The target is a protease from Shewanella colwelliana.

Target sequence: MQRPTCQLAANSLGHLTFTLDNQTEQIWSLLTWQTPFDAWFSEFITIRHQQTNQKITYQGALAKRAAINADDYLTLPAHSRHVIQLDLSQVYNLSEGHYDVSLISLRLLPHNADLSQPSQEDNFIFVDCPSTQMNIVK

Starting nanobody, numbered sequentially along the chain: QVQLQESGGGLVQAGGSLRLSCVASGRTSNLKIMVWFRQAPGKERKFVAAIDERGTGYAESVKGRFTISRDNAKNTVHLQMNSLKPEDTAVYYCHSIDWVTGIQYWGKGTQVTVSS

Modelled complex:
């Protein structure tokens, strides 16, 4: 089954562009939790300093949430593209340096999943975004 | 097309309280999460608090002192700020993302000044 793909790109100011492409013929449903669609309700990005391997501390929210329901999914139509730009400096203190940036795997359900069923979490198809490099210049 | 408008800022002594409001207007149906940010002079814009239909989240520096809430009937989000400190001095911005298009909306900001 061909599945959606995603890409990350970062600039020297700590701006990260997240692109999610559904170039398949199928409709997909994305769980928006722990994604760029979720604003800073949770830590879904890991930033590591390349030389020291130190994880940069996340300063955003760690929200508590009820169980997943249908309203937590975003429909990805066939042949669609979604782009979100994030300013990582809003929740990370970033000094000048070289960093690796990665995201938690995206959790998708294929066409015809019954989003009202509580057991759908076992049926997730995971999509990884390739990590990217971020070179902060001050 | 979405417009966000903050109000309620002002000058207050340390230990005091303020209540900020953000009114959303226009095509707001895809605005799931409403967020407050703040920007102190010479600093980056920093996350403060967020709310959606099922929860709230706070930056550690404001947790226990600030409360975010919403009035869906008026398309309004509030930030109750108690026990204010001089380091809370900043321009406070209301923000949301249209989660279908990815377009981000920002208010013009409201100034909060906390004197010692």
């Amino acid at each position: 089954m061909q599945r959606p793909t995603c890409q990350l790109a970062a600039n020297s100011l700590g701006h990260l562009t997240f692109t999610l492409d559904n170039q398949t013929e199928q409709i997909w449903s994305l769980l928006t939790w722990q994604t760029p669609f979720d604003a800073w309700f949770s830590e879904f990005i890991t930033i590591r300093h390349q030389q020291t391997n130190q994880k940069i501390t996340y300063q955003g929210a760690l929200a508590k949430r009820a169980a997943i329901n249908a309203d937590d999914y975003l429909t990805l139509p066939a042949h669609s593209r979604h782009v979100i730009q994030l300013d990582l400096s809003q929740v990370y203190n970033l000094s000048e340096g070289h960093y690796d940036v990665s995201l938690i795997s995206l959790r998708l359900l294929p066409h015809n999943a019954d989003l009202s069923q509580p057991s759908q979490e076992d049926n997730f198809i995971f999509v990884d975004c390739p990590s990217t490099q971020m070179n902060i210049v001050k | 097309q979405v417009q966000l408008q903050e109000s309620g800022g002002g000058l207050v002594q340390a230990g005091g309280s303020l209540r900020l409001s953000c009114v959303a207007s226009g095509r707001t149906s895809n605005l799931k999460i409403m967020v407050w940010f703040r920007q102190a002079p010479g600093k980056e814009r920093k996350f403060v608090a967020a709310i959606d239909e099922r929860g709230t989240g706070y930056a550690e520096s404001v947790k226990g002192r600030f409360t975010i809430s919403r009035d869906n009937a008026k398309n309004t989000v509030h930030l109750q700020m108690n026990s204010l400190k001089p380091e809370d001095t900043a321009v406070y911005y209301c923000h949301s993302i249209d989660w279908v298009t990815g377009i981000q909306y920002w208010g013009k900001g409201t100034q909060v000044t906390v004197s010692s």

All structures and binding effects described here are computed, not measured.

The first step makes two changes to the binder, Ile51Phe in CDR2 and Trp99Val in CDR3. Ile51 grazes the target's Phe41, and Trp99 rests on its Thr32. The modelled interface is essentially unchanged, so the starting design remains the incumbent. Phe51 is just as peripheral, while Val99 only brushes the target's Phe37 and Leu74.

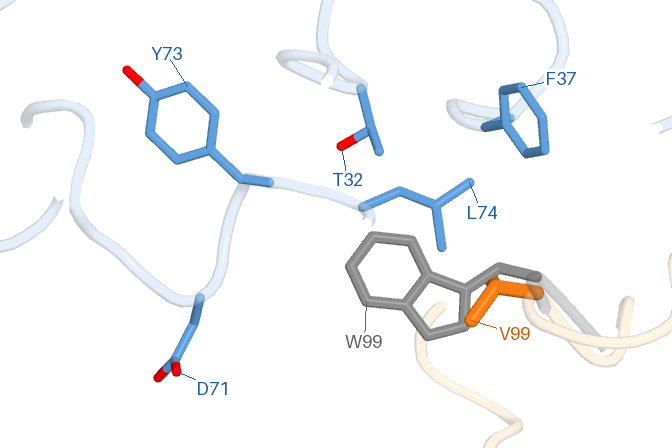
Trp99Val near the target's Thr32, Phe37 and Leu74, with the old side chain gray, the new one orange and target residues blue. Here and below, any dashes link polar atoms that lie close in one sampled model; some don't hold up in repeat predictions, and the text doesn't count them.

Next, Ile33Thr in CDR1 accompanies Gly57Pro in CDR2. Ile33 packs against the target's Asp38, Ala39 and Phe41, while Gly57 skims Phe41 and Ala61. The modelled interface deteriorates sharply, and both changes are dropped. No reliable binding arrangement emerges. Lost hydrophobic surface at 33 or a backbone constrained by proline could be responsible.

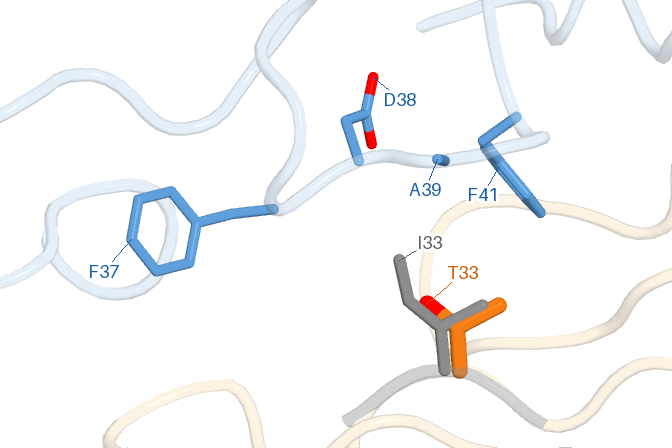
Ile33Thr beside the target's Asp38, Ala39 and Phe41.

Ile33Asp, tried alone, alters the same side chain lying across the target's Asp38, Ala39 and Phe41. The result is inferior by the score. Asp33 keeps only the Phe41 contact, probably because a short, charged group covers the patch poorly and is repelled by Asp38.

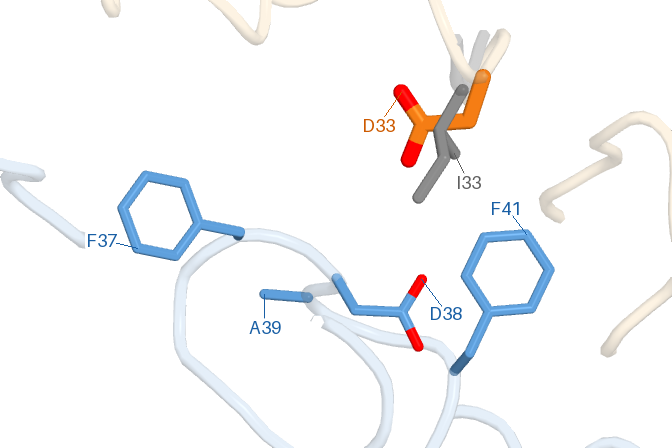
Ile33Asp beside the target's Asp38, Ala39 and Phe41.

In CDR3, Val100Ile enlarges a residue in glancing contact with the target's Leu74 and His82. The score is about level, and the incumbent stays. Ile100 makes no consistent contact, so its extra carbon apparently finds nothing to fill.

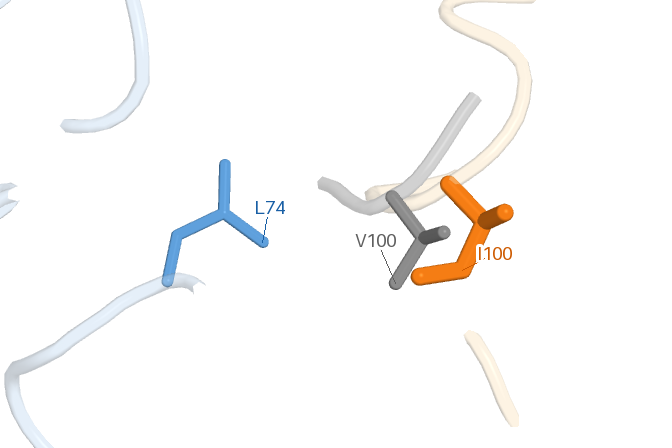
Val100Ile near the target's Leu74.

Thr56Trp and Ala59Asn both fall in CDR2, where Thr56 brushes the target's Phe41 and Ala63, and Ala59 its Gln59. The modelled interface holds steady, and neither is adopted. Trp56 remains marginal, though it also reaches Lys64, and Asn59 hydrogen-bonds to the Gln59 backbone. An added hydrogen bond need not help, since it may merely replace one with water.

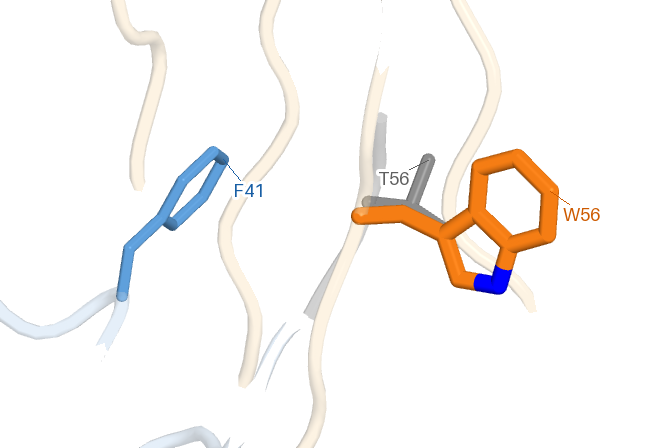
Thr56Trp near the target's Phe41.

Ala50Val adds bulk to a CDR2 residue seated against the target's Phe41. By the score little changes, and alanine stays. Val50 still meets the ring, while the binder's Ile33 loses the target's Ala39. A slightly larger nonpolar group seems tolerated here.

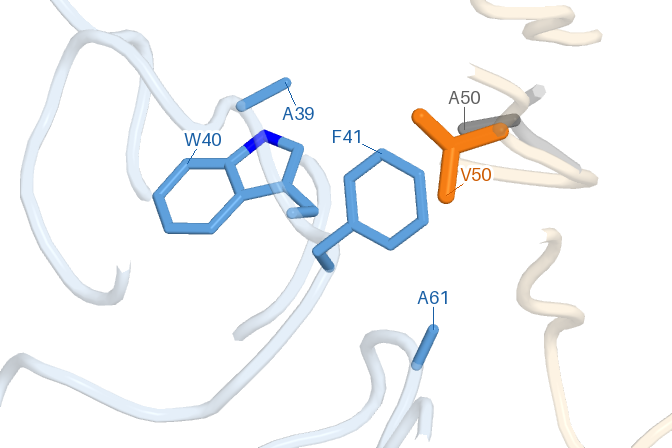
Ala50Val among the target's Ala39, Trp40, Phe41 and Ala61.

Asp52Asn neutralizes a CDR2 residue that packs on the target's Phe41 and forms a salt bridge with Arg65. The modelled interface improves, and this design becomes the incumbent. Asn52 retains Phe41 but gives up the bridge, and the binder's Ile33 loses Asp38. These contacts do not explain the gain. Possibly a negative charge beside a hydrophobic ring and the target's Asp38 costs more than the bridge repays.

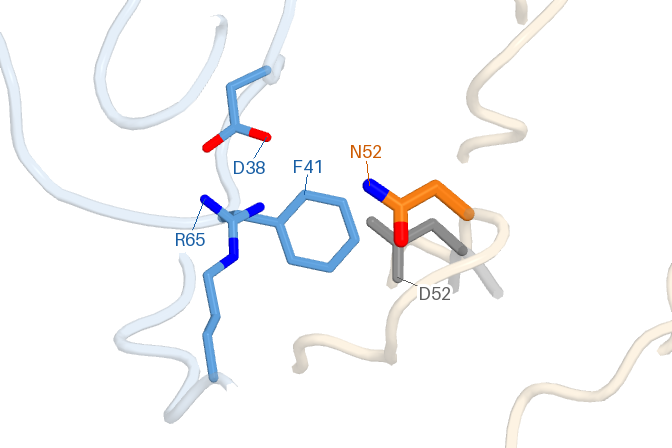
Asp52Asn with the target's Asp38, Phe41 and Arg65.

Arg54His in CDR2 is paired with Trp99Phe. In the incumbent, Arg54 makes a salt bridge to the target's Asp72 and a hydrogen bond to its Ala67 backbone. Trp99 now lies against the target's Thr32, Phe37 and Leu74, and bonds to that Phe37's backbone. The pair is far inferior by the score. His54 offers Asp72 a hydrogen bond in place of the bridge, while Phe99 touches Thr32, Tyr73 and Leu74 but lacks a side-chain donor. Either loss could matter.

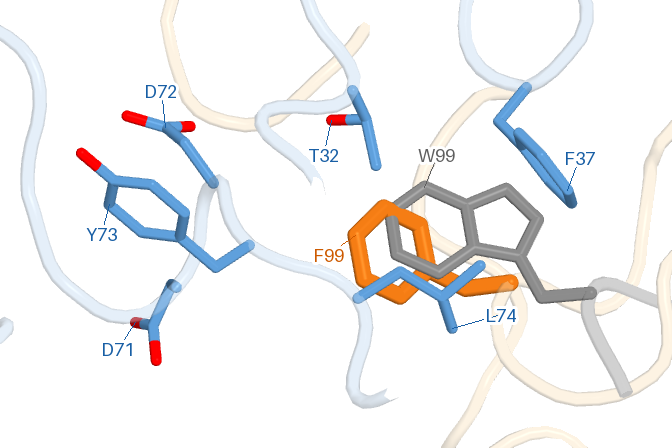
Trp99Phe among the target's Thr32, Phe37, Tyr73 and Leu74.

Ile33Asp returns, now with Tyr58Arg in CDR2. Ile33 currently covers the target's Ala39 and Phe41, and Tyr58 lightly touches Gly60 and Ala61. The modelled interface deteriorates severely, leaving no trustworthy placement of the binder. Aspartate's earlier showing makes it a suspect, but the arginine may contribute.

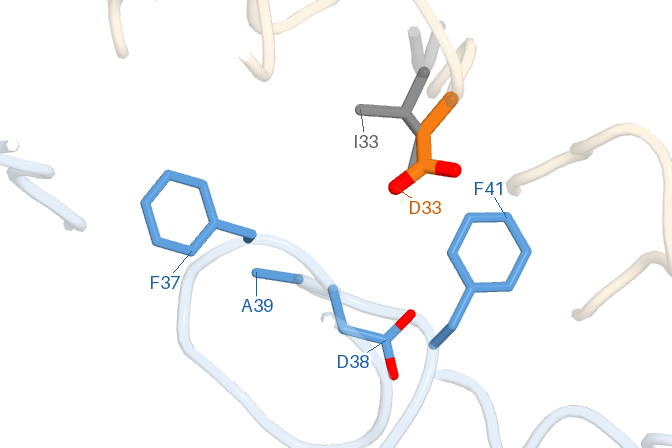
Ile33Asp near the target's Phe37, Ala39 and Phe41.

Trp99Met and Gln104Tyr alter CDR3 together. Trp99 sits on the target's Thr32, Phe37 and Leu74, and Gln104 hydrogen-bonds to its Gln85 backbone. This design is markedly inferior by the score. The binder shifts, with Met99 moving to the target's Ile84 and Tyr104 engaging Leu86, Asp87 and Gln90. Meanwhile the binder's framework loses contacts with the target's Trp40 and Ser89, so the new interactions seem to come at the expense of established ones.

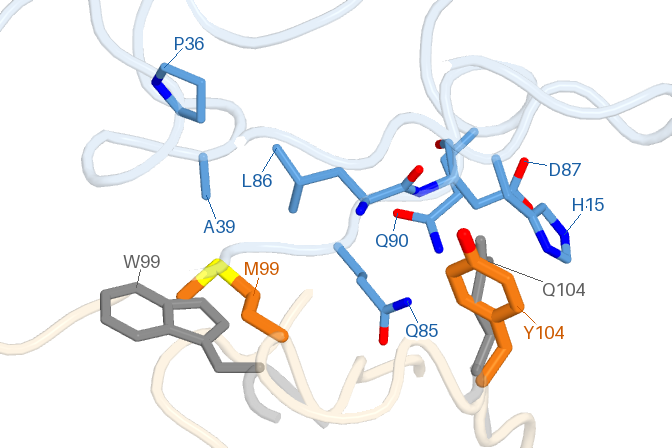
Trp99Met and Gln104Tyr, with the old binder laid onto the new pose, near the target's Gln85, Leu86, Asp87 and Gln90.

Arg54Tyr is tested alone, replacing the partner of the target's Asp72 and Ala67 backbone. A large deterioration of the modelled interface follows. Tyr54 packs against and hydrogen-bonds to Asn69 and Asp72, but cannot form a salt bridge, and the binder's Trp99 loses its backbone bond. Together with the histidine variant, this suggests that position 54 needs arginine's charge and reach.

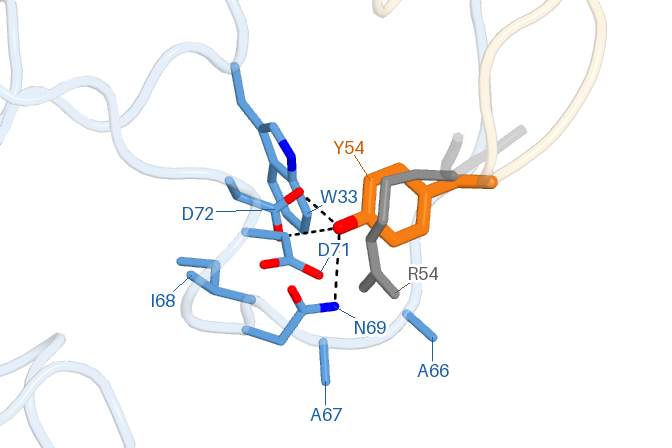
Arg54Tyr beside the target's Ala67, Asn69 and Asp72.

Ile97Met changes a CDR3 residue that only just reaches the target's Ile84. The design is superior by the score and takes over as incumbent. Met97 packs against both Phe37 and Ile84 of the target, and the binder's Ile33 regains Asp38. The longer, flexible chain probably fills hydrophobic space that branched isoleucine leaves open.

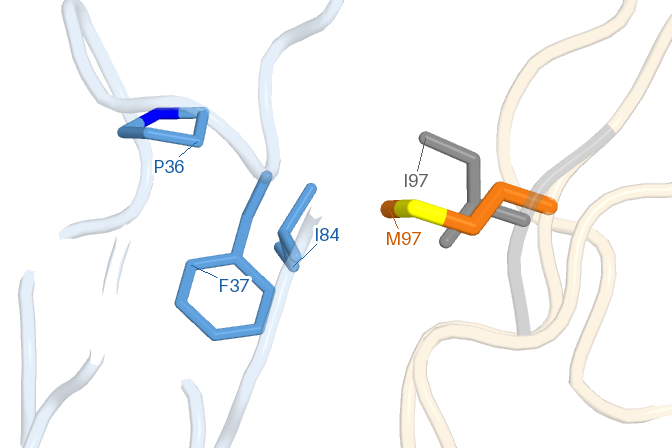
Ile97Met with the target's Pro36, Phe37 and Ile84.

Ala50Pro comes with Thr101Val in CDR3. Ala50 rests on the target's Phe41, and Thr101 grazes Val83. Here the modelled interface deteriorates greatly. Both replacements keep those contacts, but the binder's Phe37 parts from the target's Trp40. Proline may distort the strand leading into CDR2, although the step does not isolate it.

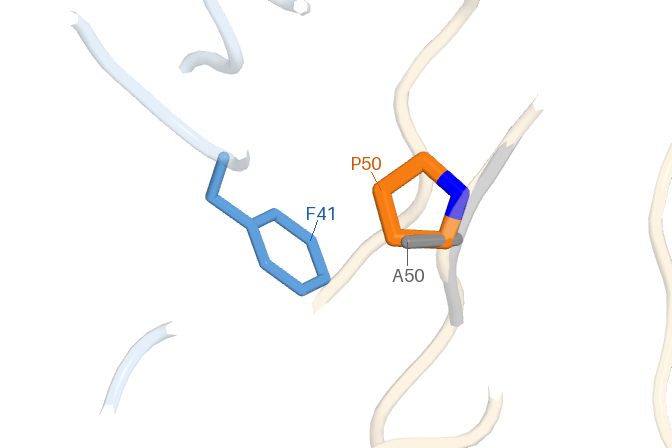
Ala50Pro against the target's Phe41.

Ala50Ser adds a hydroxyl to the same methyl group facing the target's Phe41. By the score it is inferior. Ser50 still touches the ring and the binder's Asn52 gains a hydrogen bond to the target's Asp38. However, the binder's Ile33 loses Ala39, and its Glu53 approaches the like-charged Asp71. Since valine is tolerated, polarity is a likelier problem than size.

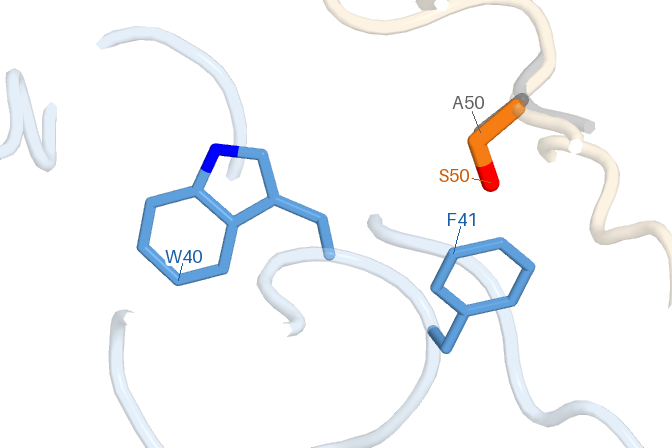
Ala50Ser beside the target's Trp40 and Phe41.

Ile51Trp and Thr56Phe put aromatic rings at two CDR2 positions that skim the target's Phe41, with Thr56 also near Ala63. The modelled interface deteriorates. Neither ring gains real packing, and the binder's Ile33 loses both Asp38 and Ala39. Other aromatics at these positions appeared in neutral steps, so bulk alone is an incomplete explanation.

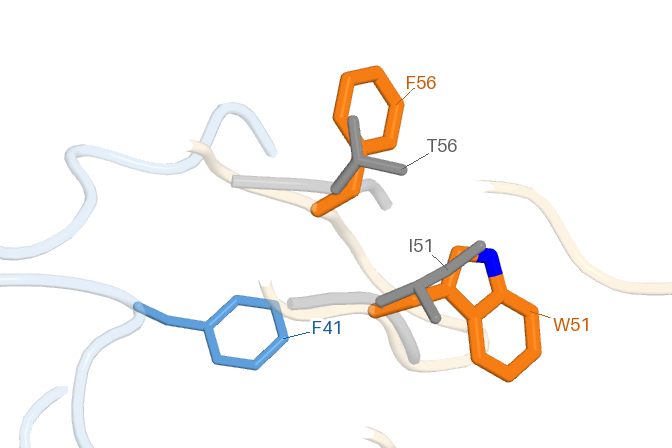
Thr56Phe and Ile51Trp near the target's Phe41.

Trp99His shrinks the ring spanning the target's Thr32, Phe37 and Leu74. It proves inferior by the score, and tryptophan stays. His99 retains only Leu74, suggesting that the broad indole is useful in this incumbent. Valine's earlier tolerance came when Trp99 packed on Thr32 alone and perhaps had less to lose.

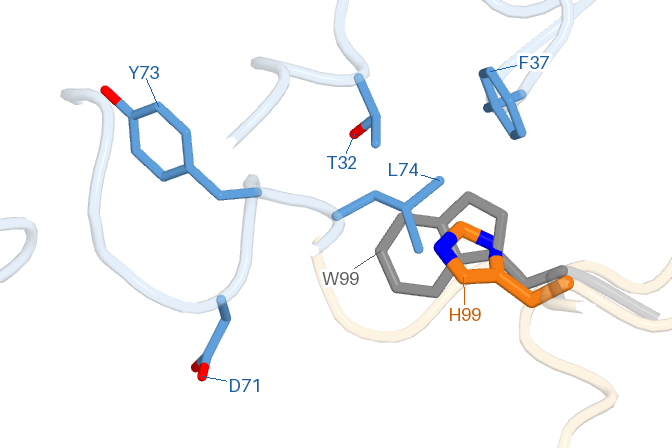
Trp99His among the target's Thr32, Phe37 and Leu74.

Asn52Leu and Tyr58Phe make CDR2 more hydrophobic. Asn52 lies against the target's Phe41, and Tyr58 brushes Gly60 and Ala61. The modelled interface deteriorates with this pair. Leu52 keeps Phe41, and Phe58 forms a backbone hydrogen bond with Leu62, but the binder's Ile33 and Trp99 lose the target's Asp38 and Phe37, respectively. Those losses may outweigh the additions, though neither change can be singled out.

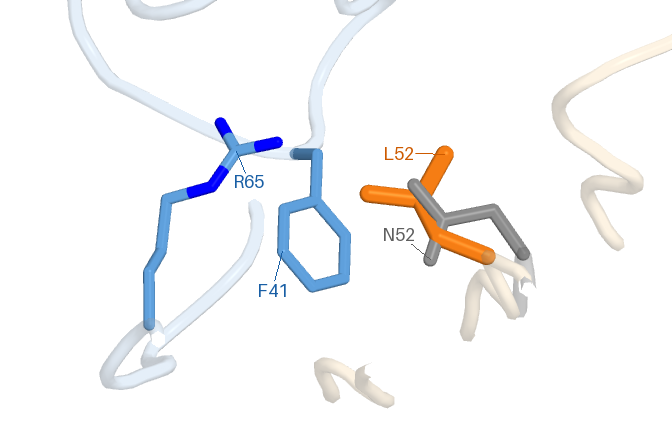
Asn52Leu with the target's Phe41 and Arg65.

Glu53Lys and Thr56Ser also lie in CDR2. Glu53 has no stable target contact, and Thr56 lightly touches the target's Phe41 and Ala63. The modelled interface improves, and both changes enter the incumbent. Lys53 forms a salt bridge with the target's Asp71, while Ser56 stays marginal. Charge reversal beside an acidic patch is a plausible cause, but is not tested separately.

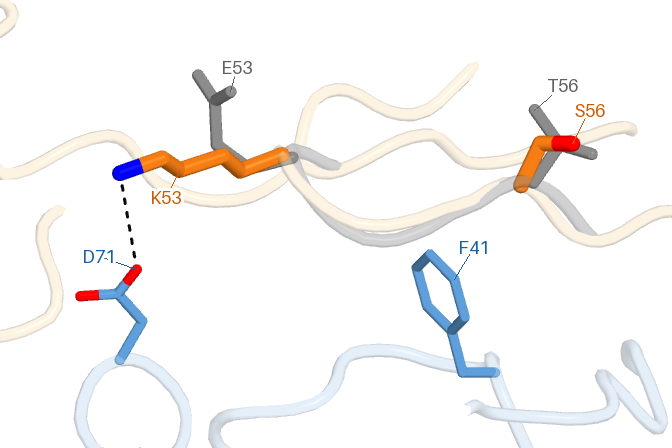
Thr56Ser and Glu53Lys with the target's Phe41 and Asp71.

This incumbent is the best design overall, carrying Asp52Asn, Glu53Lys, Thr56Ser and Ile97Met. It is far superior to the start by the score, and its interface is predicted with confidence.

Final sequence: QVQLQESGGGLVQAGGSLRLSCVASGRTSNLKIMVWFRQAPGKERKFVAAINKRGSGYAESVKGRFTISRDNAKNTVHLQMNSLKPEDTAVYYCHSMDWVTGIQYWGKGTQVTVSS

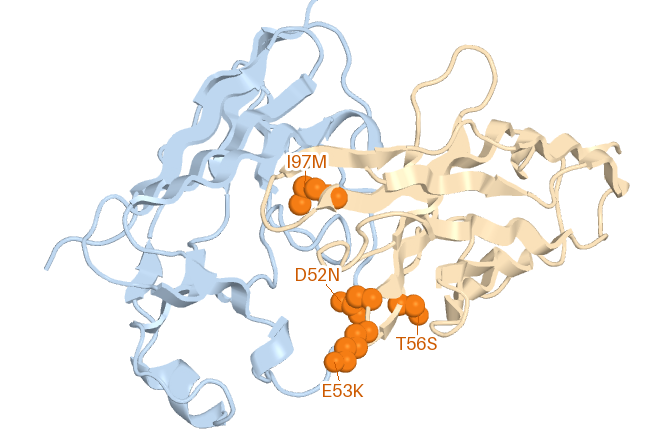
The whole final complex, with the target pale blue, the binder pale orange and side chains that differ from the start as orange spheres.

The predictions favor a binder that covers the target's hydrophobic residues and complements its acidic ones. Around the target's Phe41, they favor hydrophobic Ile33, a small nonpolar residue at 50 and neutral Asn52. The target's Asp71 and Asp72 suit long, positive side chains, here Lys53 and Arg54. In CDR3, flexible Met97 and broad Trp99 share the target's Phe37, extending to Ile84 and Leu74, respectively.

The binder's framework supplies further contacts, though these positions are never varied. Its Phe37 and Phe47 pack on the target's Trp40, while Glu44 and Lys46 hydrogen-bond around Ser89. In CDR3, Gln104 bonds to the target's Gln85 backbone.

The predictions argue against aspartate at 33 or 52, serine at 50, histidine at 99 and loss of the positive charge at 54. Prolines in CDR2 are suspect, though tried only in pairs, and extra bulk at the peripheral positions 51, 56 and 100 brings no computed benefit.